The starting design is a nanobody of 124 residues, bound in the model to a bacterial DUF3368 domain-containing protein. The target sequence may represent just one domain of that protein.

Target: MIVVADTSPINYLVLIGHIEILPYFYGRVLIPPTVWEELQDANTPEQVRFWIARAPDWLETRVLLQAPDASLDFLDRGEREAIALAEQLGADRMIVDETLARGEAQRRKLSVIGTLGVLRNAARAGLLNLPEALSELQKTSFYVAPELIRSLLEEDTSRLKKA

Starting nanobody: QVKLEESGGGLVQAGGSLRLSCAASERSLRILSMAWFRQAPGAEREFVAVIFWKSGTTYYADSVKGRFTISRDNAKVTVYLQMNNLKREDTAVYFCAVARLLGHYYNLNKYDYWGQGTQVTVSS

Predicted complex (target, then binder):
Amino acid sequence: MIVVADTSPINYLVLIGHIEILPYFYGRVLIPPTVWEELQDANTPEQVRFWIARAPDWLETRVLLQAPDASLDFLDRGEREAIALAEQLGADRMIVDETLARGEAQRRKLSVIGTLGVLRNAARAGLLNLPEALSELQKTSFYVAPELIRSLLEEDTSRLKKA
Amino acid sequence: QVKLEESGGGLVQAGGSLRLSCAASERSLRILSMAWFRQAPGAEREFVAVIFWKSGTTYYADSVKGRFTISRDNAKVTVYLQMNNLKREDTAVYFCAVARLLGHYYNLNKYDYWGQGTQVTVSS
Repeated sequence: MIVVADTSPINYLVLIGHIEILPYFYGRVLIPPTVWEELQDANTPEQVRFWIARAPDWLETRVLLQAPDASLDFLDRGEREAIALAEQLGADRMIVDETLARGEAQRRKLSVIGTLGVLRNAARAGLLNLPEALSELQKTSFYVAPELIRSLLEEDTSRLKKA
Repeated sequence: QVKLEESGGGLVQAGGSLRLSCAASERSLRILSMAWFRQAPGAEREFVAVIFWKSGTTYYADSVKGRFTISRDNAKVTVYLQMNNLKREDTAVYFCAVARLLGHYYNLNKYDYWGQGTQVTVSS
């Protein structure tokens, strides 16, 4: 299974202590050079910089053989490179949060999942308490529409009642 | 009840080595990670090392990195801590712990089960 990730999902999963979801579901996760650079940037939270300085073996950087095509110029560099890398490798999944990037990846027939989708799947697998994980995510700069949080929590509650 | 049984502690001279073991009594126990913590006299319990059960990913406290190695035997539901080049500051009671849920691996409150501890004493 070939999985490519953008910066945002890695950053926030590290901040809330849930980064190990990624190797649990995907084994290896691949990132382009720009995503690697963004995780080490001076403006990236210290906890994330500390984590990436000791990057686990399951997180691998892959070089692009060609620059991202011009049709991706409306996206940030990390997103452009992640989509280009996913196409280069024939990725089975992209982990990406930004709405325009997700839409473009889907238009290119790439399967996408965001940070919230990863957390939802982990809760369904019994790996985390979803109310707690969402509460921790809300303490970060990650924006989640209140309606989406309510929907996720209602689904989680309904699932646990049937168990 | 899950019981964690540590062994392998003892007295060793500085520069020496010890290998700690911790076995879980319950074979059906769902384990996300197993960790070692330590507590020196008069100090708070501190993180040493963790291994995530499925992925095999490991993390270490800075004070032990390069000297200590955590490993596991899935079939025996057992975690090991190989401690090399021991220093006097490594003297402590070493505890193993099991987490069933994700969280910050260095936080004590994320661990559901704890062993009783095994004493490691490093003499000069």

All structures here are computed, and every shift in binding is a prediction, not a measurement. Residues are numbered sequentially along each chain, without an antibody numbering scheme.

The nanobody sits against a largely helical patch. In its CDR2 loop, S55 and Y59 hydrogen-bond to target E20, while F52 and T57 pack against that glutamate. CDR2 also reaches target P23, Y24, W51 and W58. In CDR3, L101 and L102 rest on target L127 and L128, and G103 and H104 lie along the target's stretch from L15 to G17. From CDR1, R30 hydrogen-bonds to the backbone of target G126.

Each variant alters the nanobody and is compared with the parent, meaning the best design up to that point.

What does S55→G do? This CDR2 serine hydrogen-bonds to target E20 and packs against target P23.

Prediction: The modelled interface deteriorates. Glycine makes no steady contact with the target. Removing the side chain gives up both the hydrogen bond and the packing, and may also loosen the loop, so the loss cannot be assigned to the hydroxyl alone. The parent keeps S55.

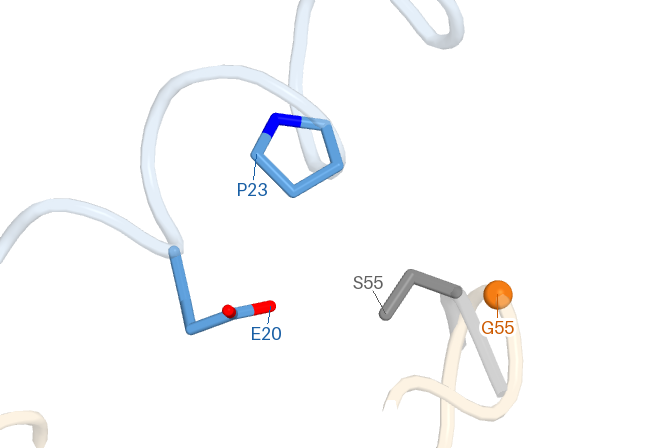
S55→G beside target E20 and P23, with the old side chain gray, the new one orange and the target's residues blue. Each close-up shows one of several predicted models, with close polar atoms joined by dashes; the text follows the consensus of the predictions, so the two can differ.

How does L29→F + H104→F fare? L29, in CDR1, has no steady target contact. H104, in CDR3, hydrogen-bonds to the backbone of target L15 and packs on target I16 and G17.

Prediction: The pair is predicted to strengthen binding and becomes the parent. F29 still makes no steady contact, while F104 trades the hydrogen bond for packing on target L15 and keeps I16 and G17. Nearby, the binder's R30 gains contacts with target L127 and the backbone of A125, and its L102 packs on target E20. A nonpolar ring plausibly suits this leucine and isoleucine surface, but with both changes made together, neither can take the credit alone.

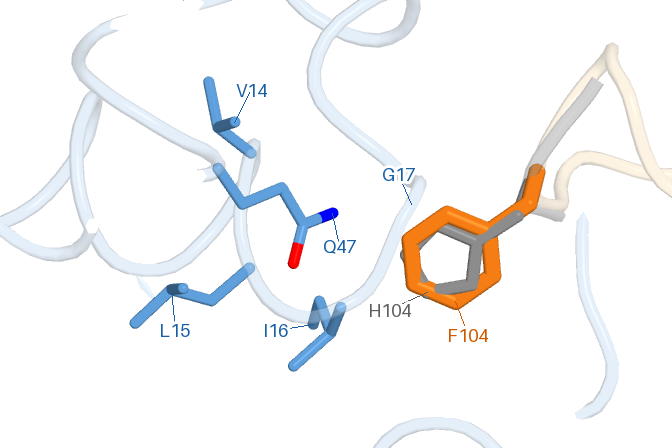
H104→F with target V14, L15, I16, G17 and Q47.

What follows from F104→L, where the phenylalanine lies across target L15, I16 and G17?

Prediction: The modelled interface deteriorates sharply. Leucine touches target I16 and G17 but misses L15, and the binder's L102 loses its packing on target E20, L127 and L128. Being hydrophobic is apparently not enough here. The broad ring may both cover the patch and position the rest of CDR3. F104 stays.

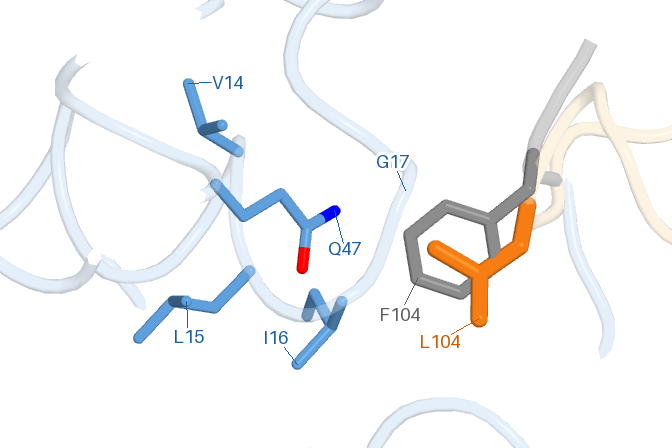
F104→L with target V14, L15, I16, G17 and Q47.

What is the effect of L102→W? This CDR3 leucine packs among target H18, E20, I21, L127 and L128, and its backbone hydrogen-bonds to that of L127.

Prediction: Tryptophan is predicted to weaken binding, so it is not kept. It retains those contacts and adds target Y24. Elsewhere, the binder's L32 gains packing on target L127 and its T57 a hydrogen bond to target E20, while its R30 loses the bond to target A125 and its D62 a salt bridge with target R54. The contacts do not clearly explain the result, though the double ring may be too bulky to settle comfortably.

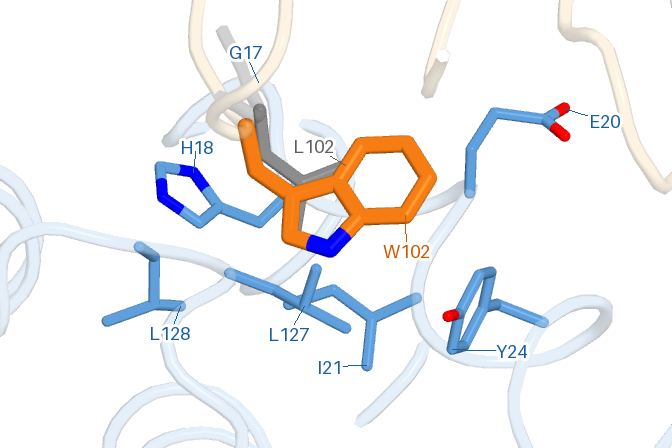
L102→W among target G17, H18, E20, I21, Y24, L127 and L128.

How does the design respond to G103→S? In the parent, this CDR3 glycine only grazes target G17 and H18.

Prediction: The modelled interface deteriorates, and glycine remains. Serine makes the same faint contacts, while the neighbouring binder residue L102 loses its packing on target E20 and L127. Glycine allows backbone shapes and close approaches that other residues resist, so even a small side chain may disturb the loop.

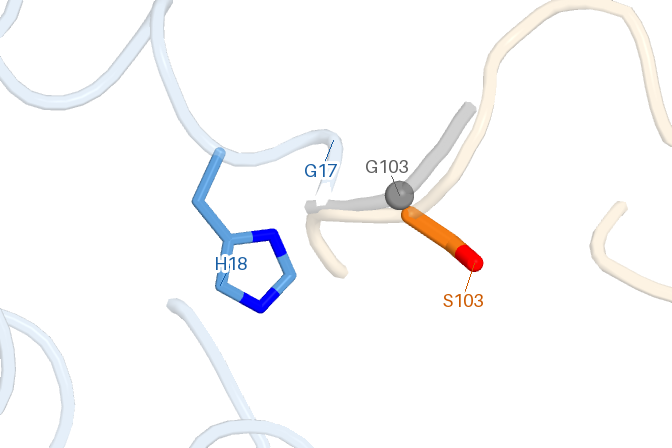
G103→S next to target G17 and H18.

What comes of W53→L, at a CDR2 position with no steady target contact?

Prediction: This change is predicted to strengthen binding and is carried forward. Leucine makes no steady contact either, but the interface shifts around it. Binder residues L32, T57 and F104 gain packing on target L127, a hydrogen bond to target E20 and packing on target E136, respectively. The binder's R30 and L102 lose packing on target L127 and L128, respectively, and its D62 loses the salt bridge. The benefit is presumably indirect, perhaps because a smaller residue lets the loops settle differently.

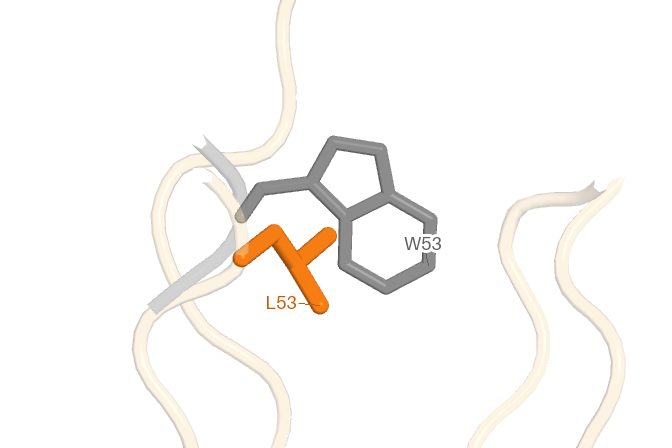
W53→L, with no target residue close enough to be drawn.

What happens with L32→V + Y59→F? In CDR1, L32 now packs on target Y24 and L127. In CDR2, Y59 hydrogen-bonds to target E20 and W51 and also packs on W51.

Prediction: The modelled interface deteriorates greatly, and neither change is kept. The shorter V32 only brushes target L127. F59 still packs on target W51 but, lacking a hydroxyl, forms neither hydrogen bond. The binder's K54 also loses its bond to the backbone of target Y24, and its L102 stops packing on target L127. Either change could account for much of the loss.

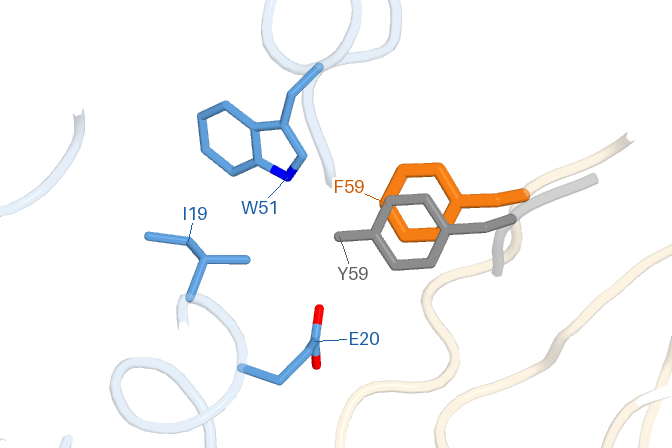
Y59→F with target I19, E20 and W51.

What about Y59→V alone, replacing the tyrosine that bonds to target E20 and W51?

Prediction: Valine is predicted to weaken binding severely. The nanobody can no longer be placed on the target with confidence, so new contacts cannot be read. Valine has neither the ring nor the hydroxyl, which suggests that tyrosine's combination of reach, packing and hydrogen bonding anchors this side of the interface. The parent retains Y59.

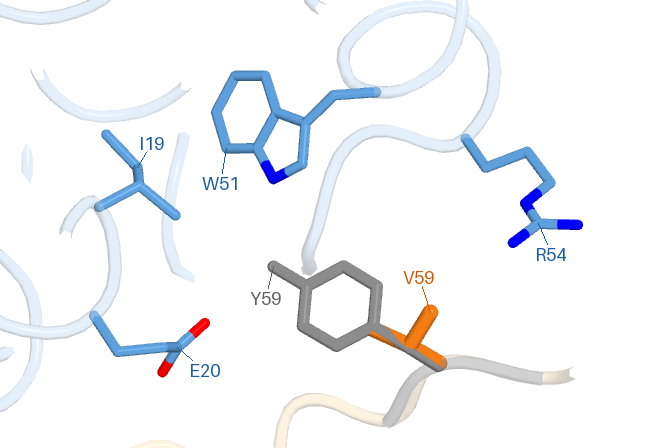
Y59→V, laid onto the earlier design's pose, with target I19, E20, W51 and R54.

How does F52→L play out? This CDR2 phenylalanine packs against target E20.

Prediction: The modelled interface deteriorates drastically, leaving no reliable binding pose, and F52 stays. Its modest contact does not fully explain so large an effect. The flat ring may hold the glutamate in place for its hydrogen-bond partners, or support the shape of CDR2, in a way leucine cannot.

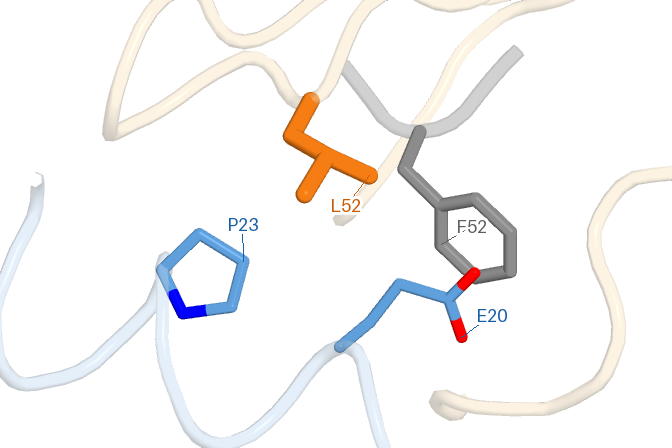
F52→L beside target E20 and P23.

What does S55→R bring, given serine's hydrogen bond to target E20 and its packing on target P23?

Prediction: Arginine is predicted to weaken binding and is dropped. Although its charge could complement target E20, it instead bonds to the backbone of target P23 and packs on P23 and G27. The binder's T57 loses its contacts with target E20, and its L32 leaves target L127. New packing of binder Y59 on target E20 and a restored salt bridge from binder D62 do not compensate. The long side chain probably displaces its neighbours.

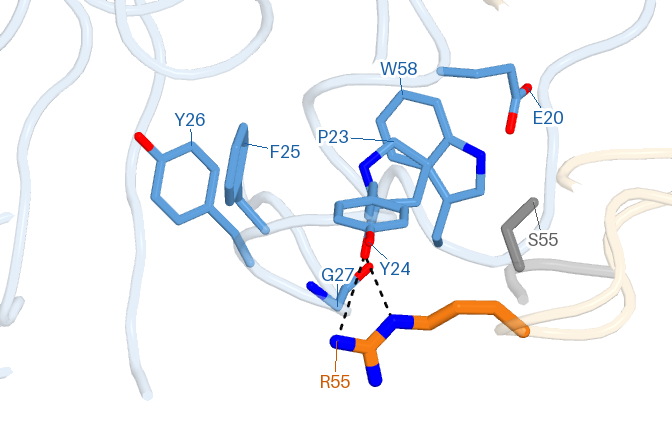
S55→R with target E20, P23, Y24, F25, Y26, G27 and W58.

And S55→V, at the same position between target E20 and P23?

Prediction: The modelled interface is about as good as before, so the parent stands. Valine gives up the hydrogen bond to target E20 but still packs on P23. That bond therefore seems dispensable, provided a compact side chain rests on the proline without disturbing its neighbours.

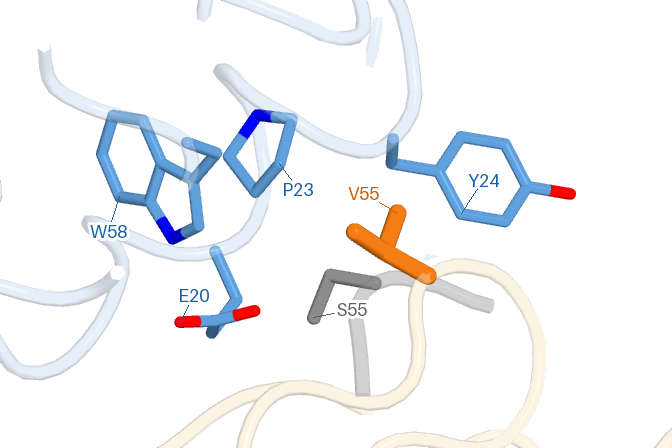
S55→V with target E20, P23, Y24 and W58.

Where does S55→N lead, with an amide replacing the serine that contacts target E20 and P23?

Prediction: Binding is predicted to weaken, and serine is retained. Asparagine only skims target E20, P23 and Y24. The binder's T57 loses its contacts with target E20 and exchanges its hydrogen bond to target W58 for packing. As with arginine, binder residues Y59 and D62 gain contacts without making up the difference. Fit appears to matter more than polarity at this position.

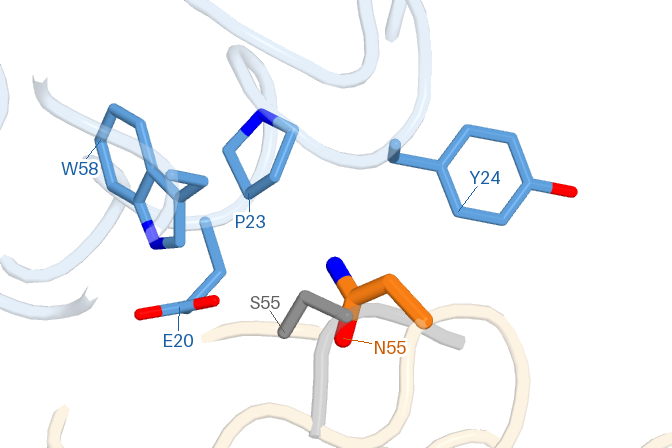
S55→N with target E20, P23, Y24 and W58.

What results from K54→M + Y59→R? In CDR2, K54 packs on target Y24 and hydrogen-bonds to its backbone, while Y59 engages target E20 and W51.

Prediction: The modelled interface deteriorates so heavily that no dependable pose emerges, and both changes are discarded. Methionine cannot donate lysine's side-chain hydrogen bond, and arginine, despite a charge suited to target E20, lacks tyrosine's rigid ring. The effects cannot be separated, although the result is consistent with the other variants that remove Y59.

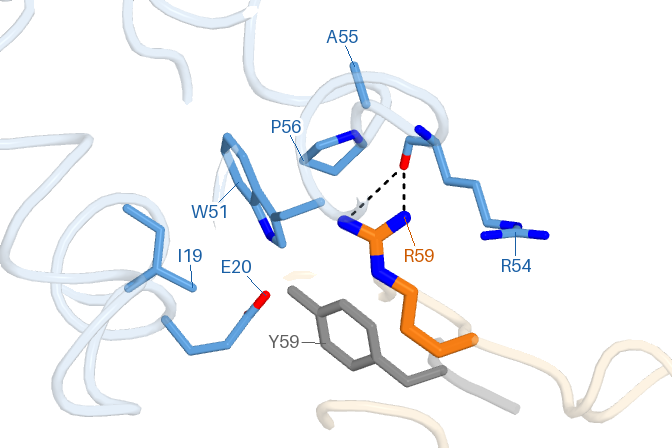
Y59→R with target I19, E20, W51, R54, A55 and P56.

How does L102→F compare? In the current parent, the leucine packs on target H18, E20, I21 and L127 and shares a backbone hydrogen bond with L127.

Prediction: The modelled interface improves, and this variant becomes the parent. Phenylalanine keeps all those contacts and reaches target Y24. The binder's R30 also packs on target Y24, giving up its bond to target A125. Tryptophan reached the same tyrosine in an earlier parent yet fared worse, so the gain probably comes from a ring that fills the space without crowding it.

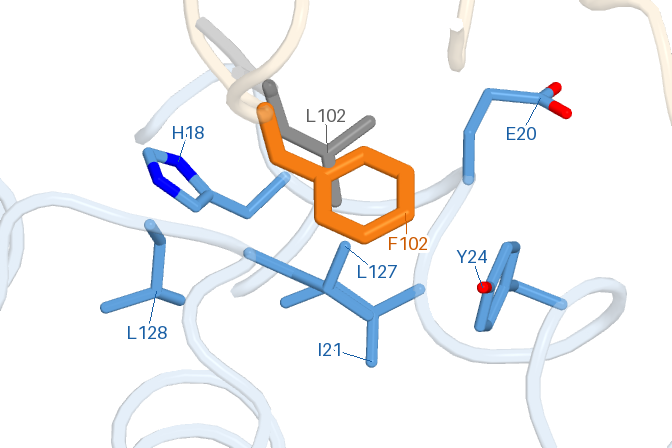
L102→F among target H18, E20, I21, Y24, L127 and L128.

What does F102→I do, where the ring contacts target H18, E20, I21, Y24 and L127?

Prediction: Isoleucine is predicted to weaken binding, so F102 remains. The backbone hydrogen bond survives, but packing on target Y24 and L127 is lost. The binder's R30 stops packing on target Y24 and bonds to the backbones of target A125 and G126. A shorter side chain, branched near the backbone, seems to underfill the site.

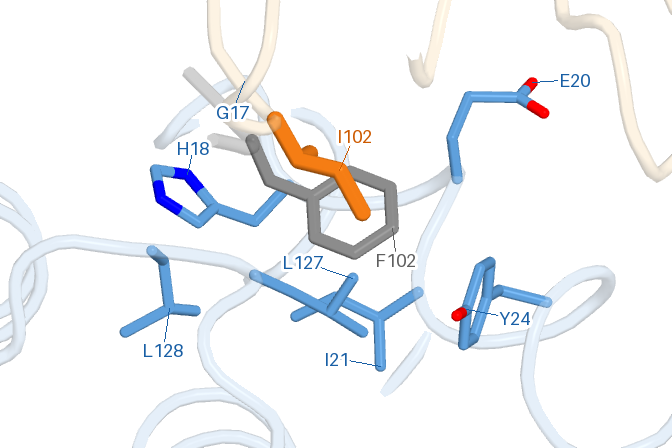
F102→I among target G17, H18, E20, I21, Y24, L127 and L128.

What is the outcome of G103→R? In this parent, the glycine's backbone hydrogen-bonds to the backbone of target G17.

Prediction: The modelled interface deteriorates steeply, and glycine is kept. Arginine packs on target E132 and forms a salt bridge with it, but the bond to target G17 disappears. The binder's F102 swaps packing on target H18 for a backbone hydrogen bond, and its R30 loses its contacts with target Y24. As with serine, adding a side chain seems to unseat the loop, and the salt bridge does not repay that cost.

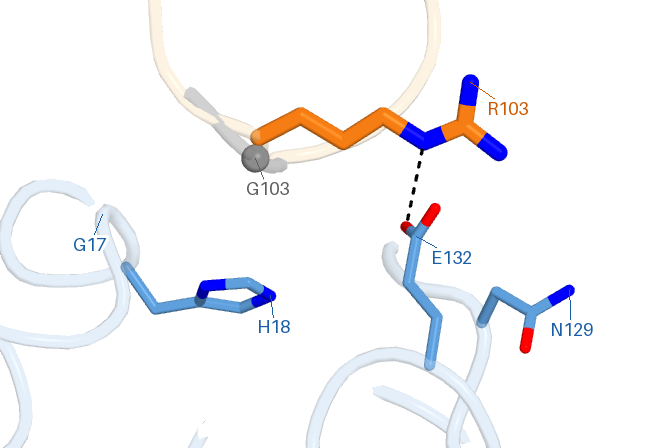
G103→R with target G17, H18, N129 and E132.

The best design overall carries L29→F + W53→L + L102→F + H104→F. It is predicted to bind far better than the start, and its interface is modelled with confidence.

Final nanobody: QVKLEESGGGLVQAGGSLRLSCAASERSFRILSMAWFRQAPGAEREFVAVIFLKSGTTYYADSVKGRFTISRDNAKVTVYLQMNNLKREDTAVYFCAVARLFGFYYNLNKYDYWGQGTQVTVSS

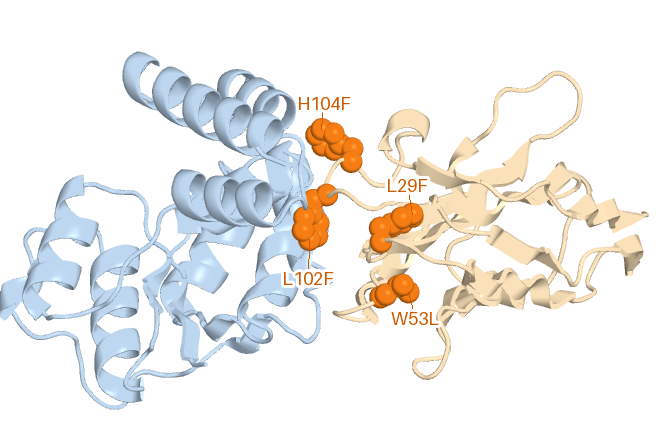
The whole final complex, with the target pale blue, the binder pale orange and the side chains that differ from the start as orange spheres.

Against this target, the predictions favor a binder that surrounds target E20, with phenylalanine at binder position 52 packing against it and tyrosine at 59 linking it to target W51. Position 55 suits a compact residue, serine or valine, resting on target P23. The binder's R30, L32 and K54 gather around target Y24, though none is tested alone. Away from direct contact, leucine is favored over tryptophan at binder position 53.

In CDR3, the predictions favor a phenylalanine, glycine, phenylalanine run at 102 to 104. The first ring fits among target H18, E20, I21, Y24 and L127, the glycine lets the backbone approach target G17, and the second ring covers target L15 to G17. They disfavor exchanging the binder's contacting aromatic rings for aliphatic side chains, enlarging 102 to tryptophan, adding a side chain at 103, and placing glycine, asparagine or arginine at 55. A new contact, even a salt bridge, appears to be worth little if it disturbs the packing around it.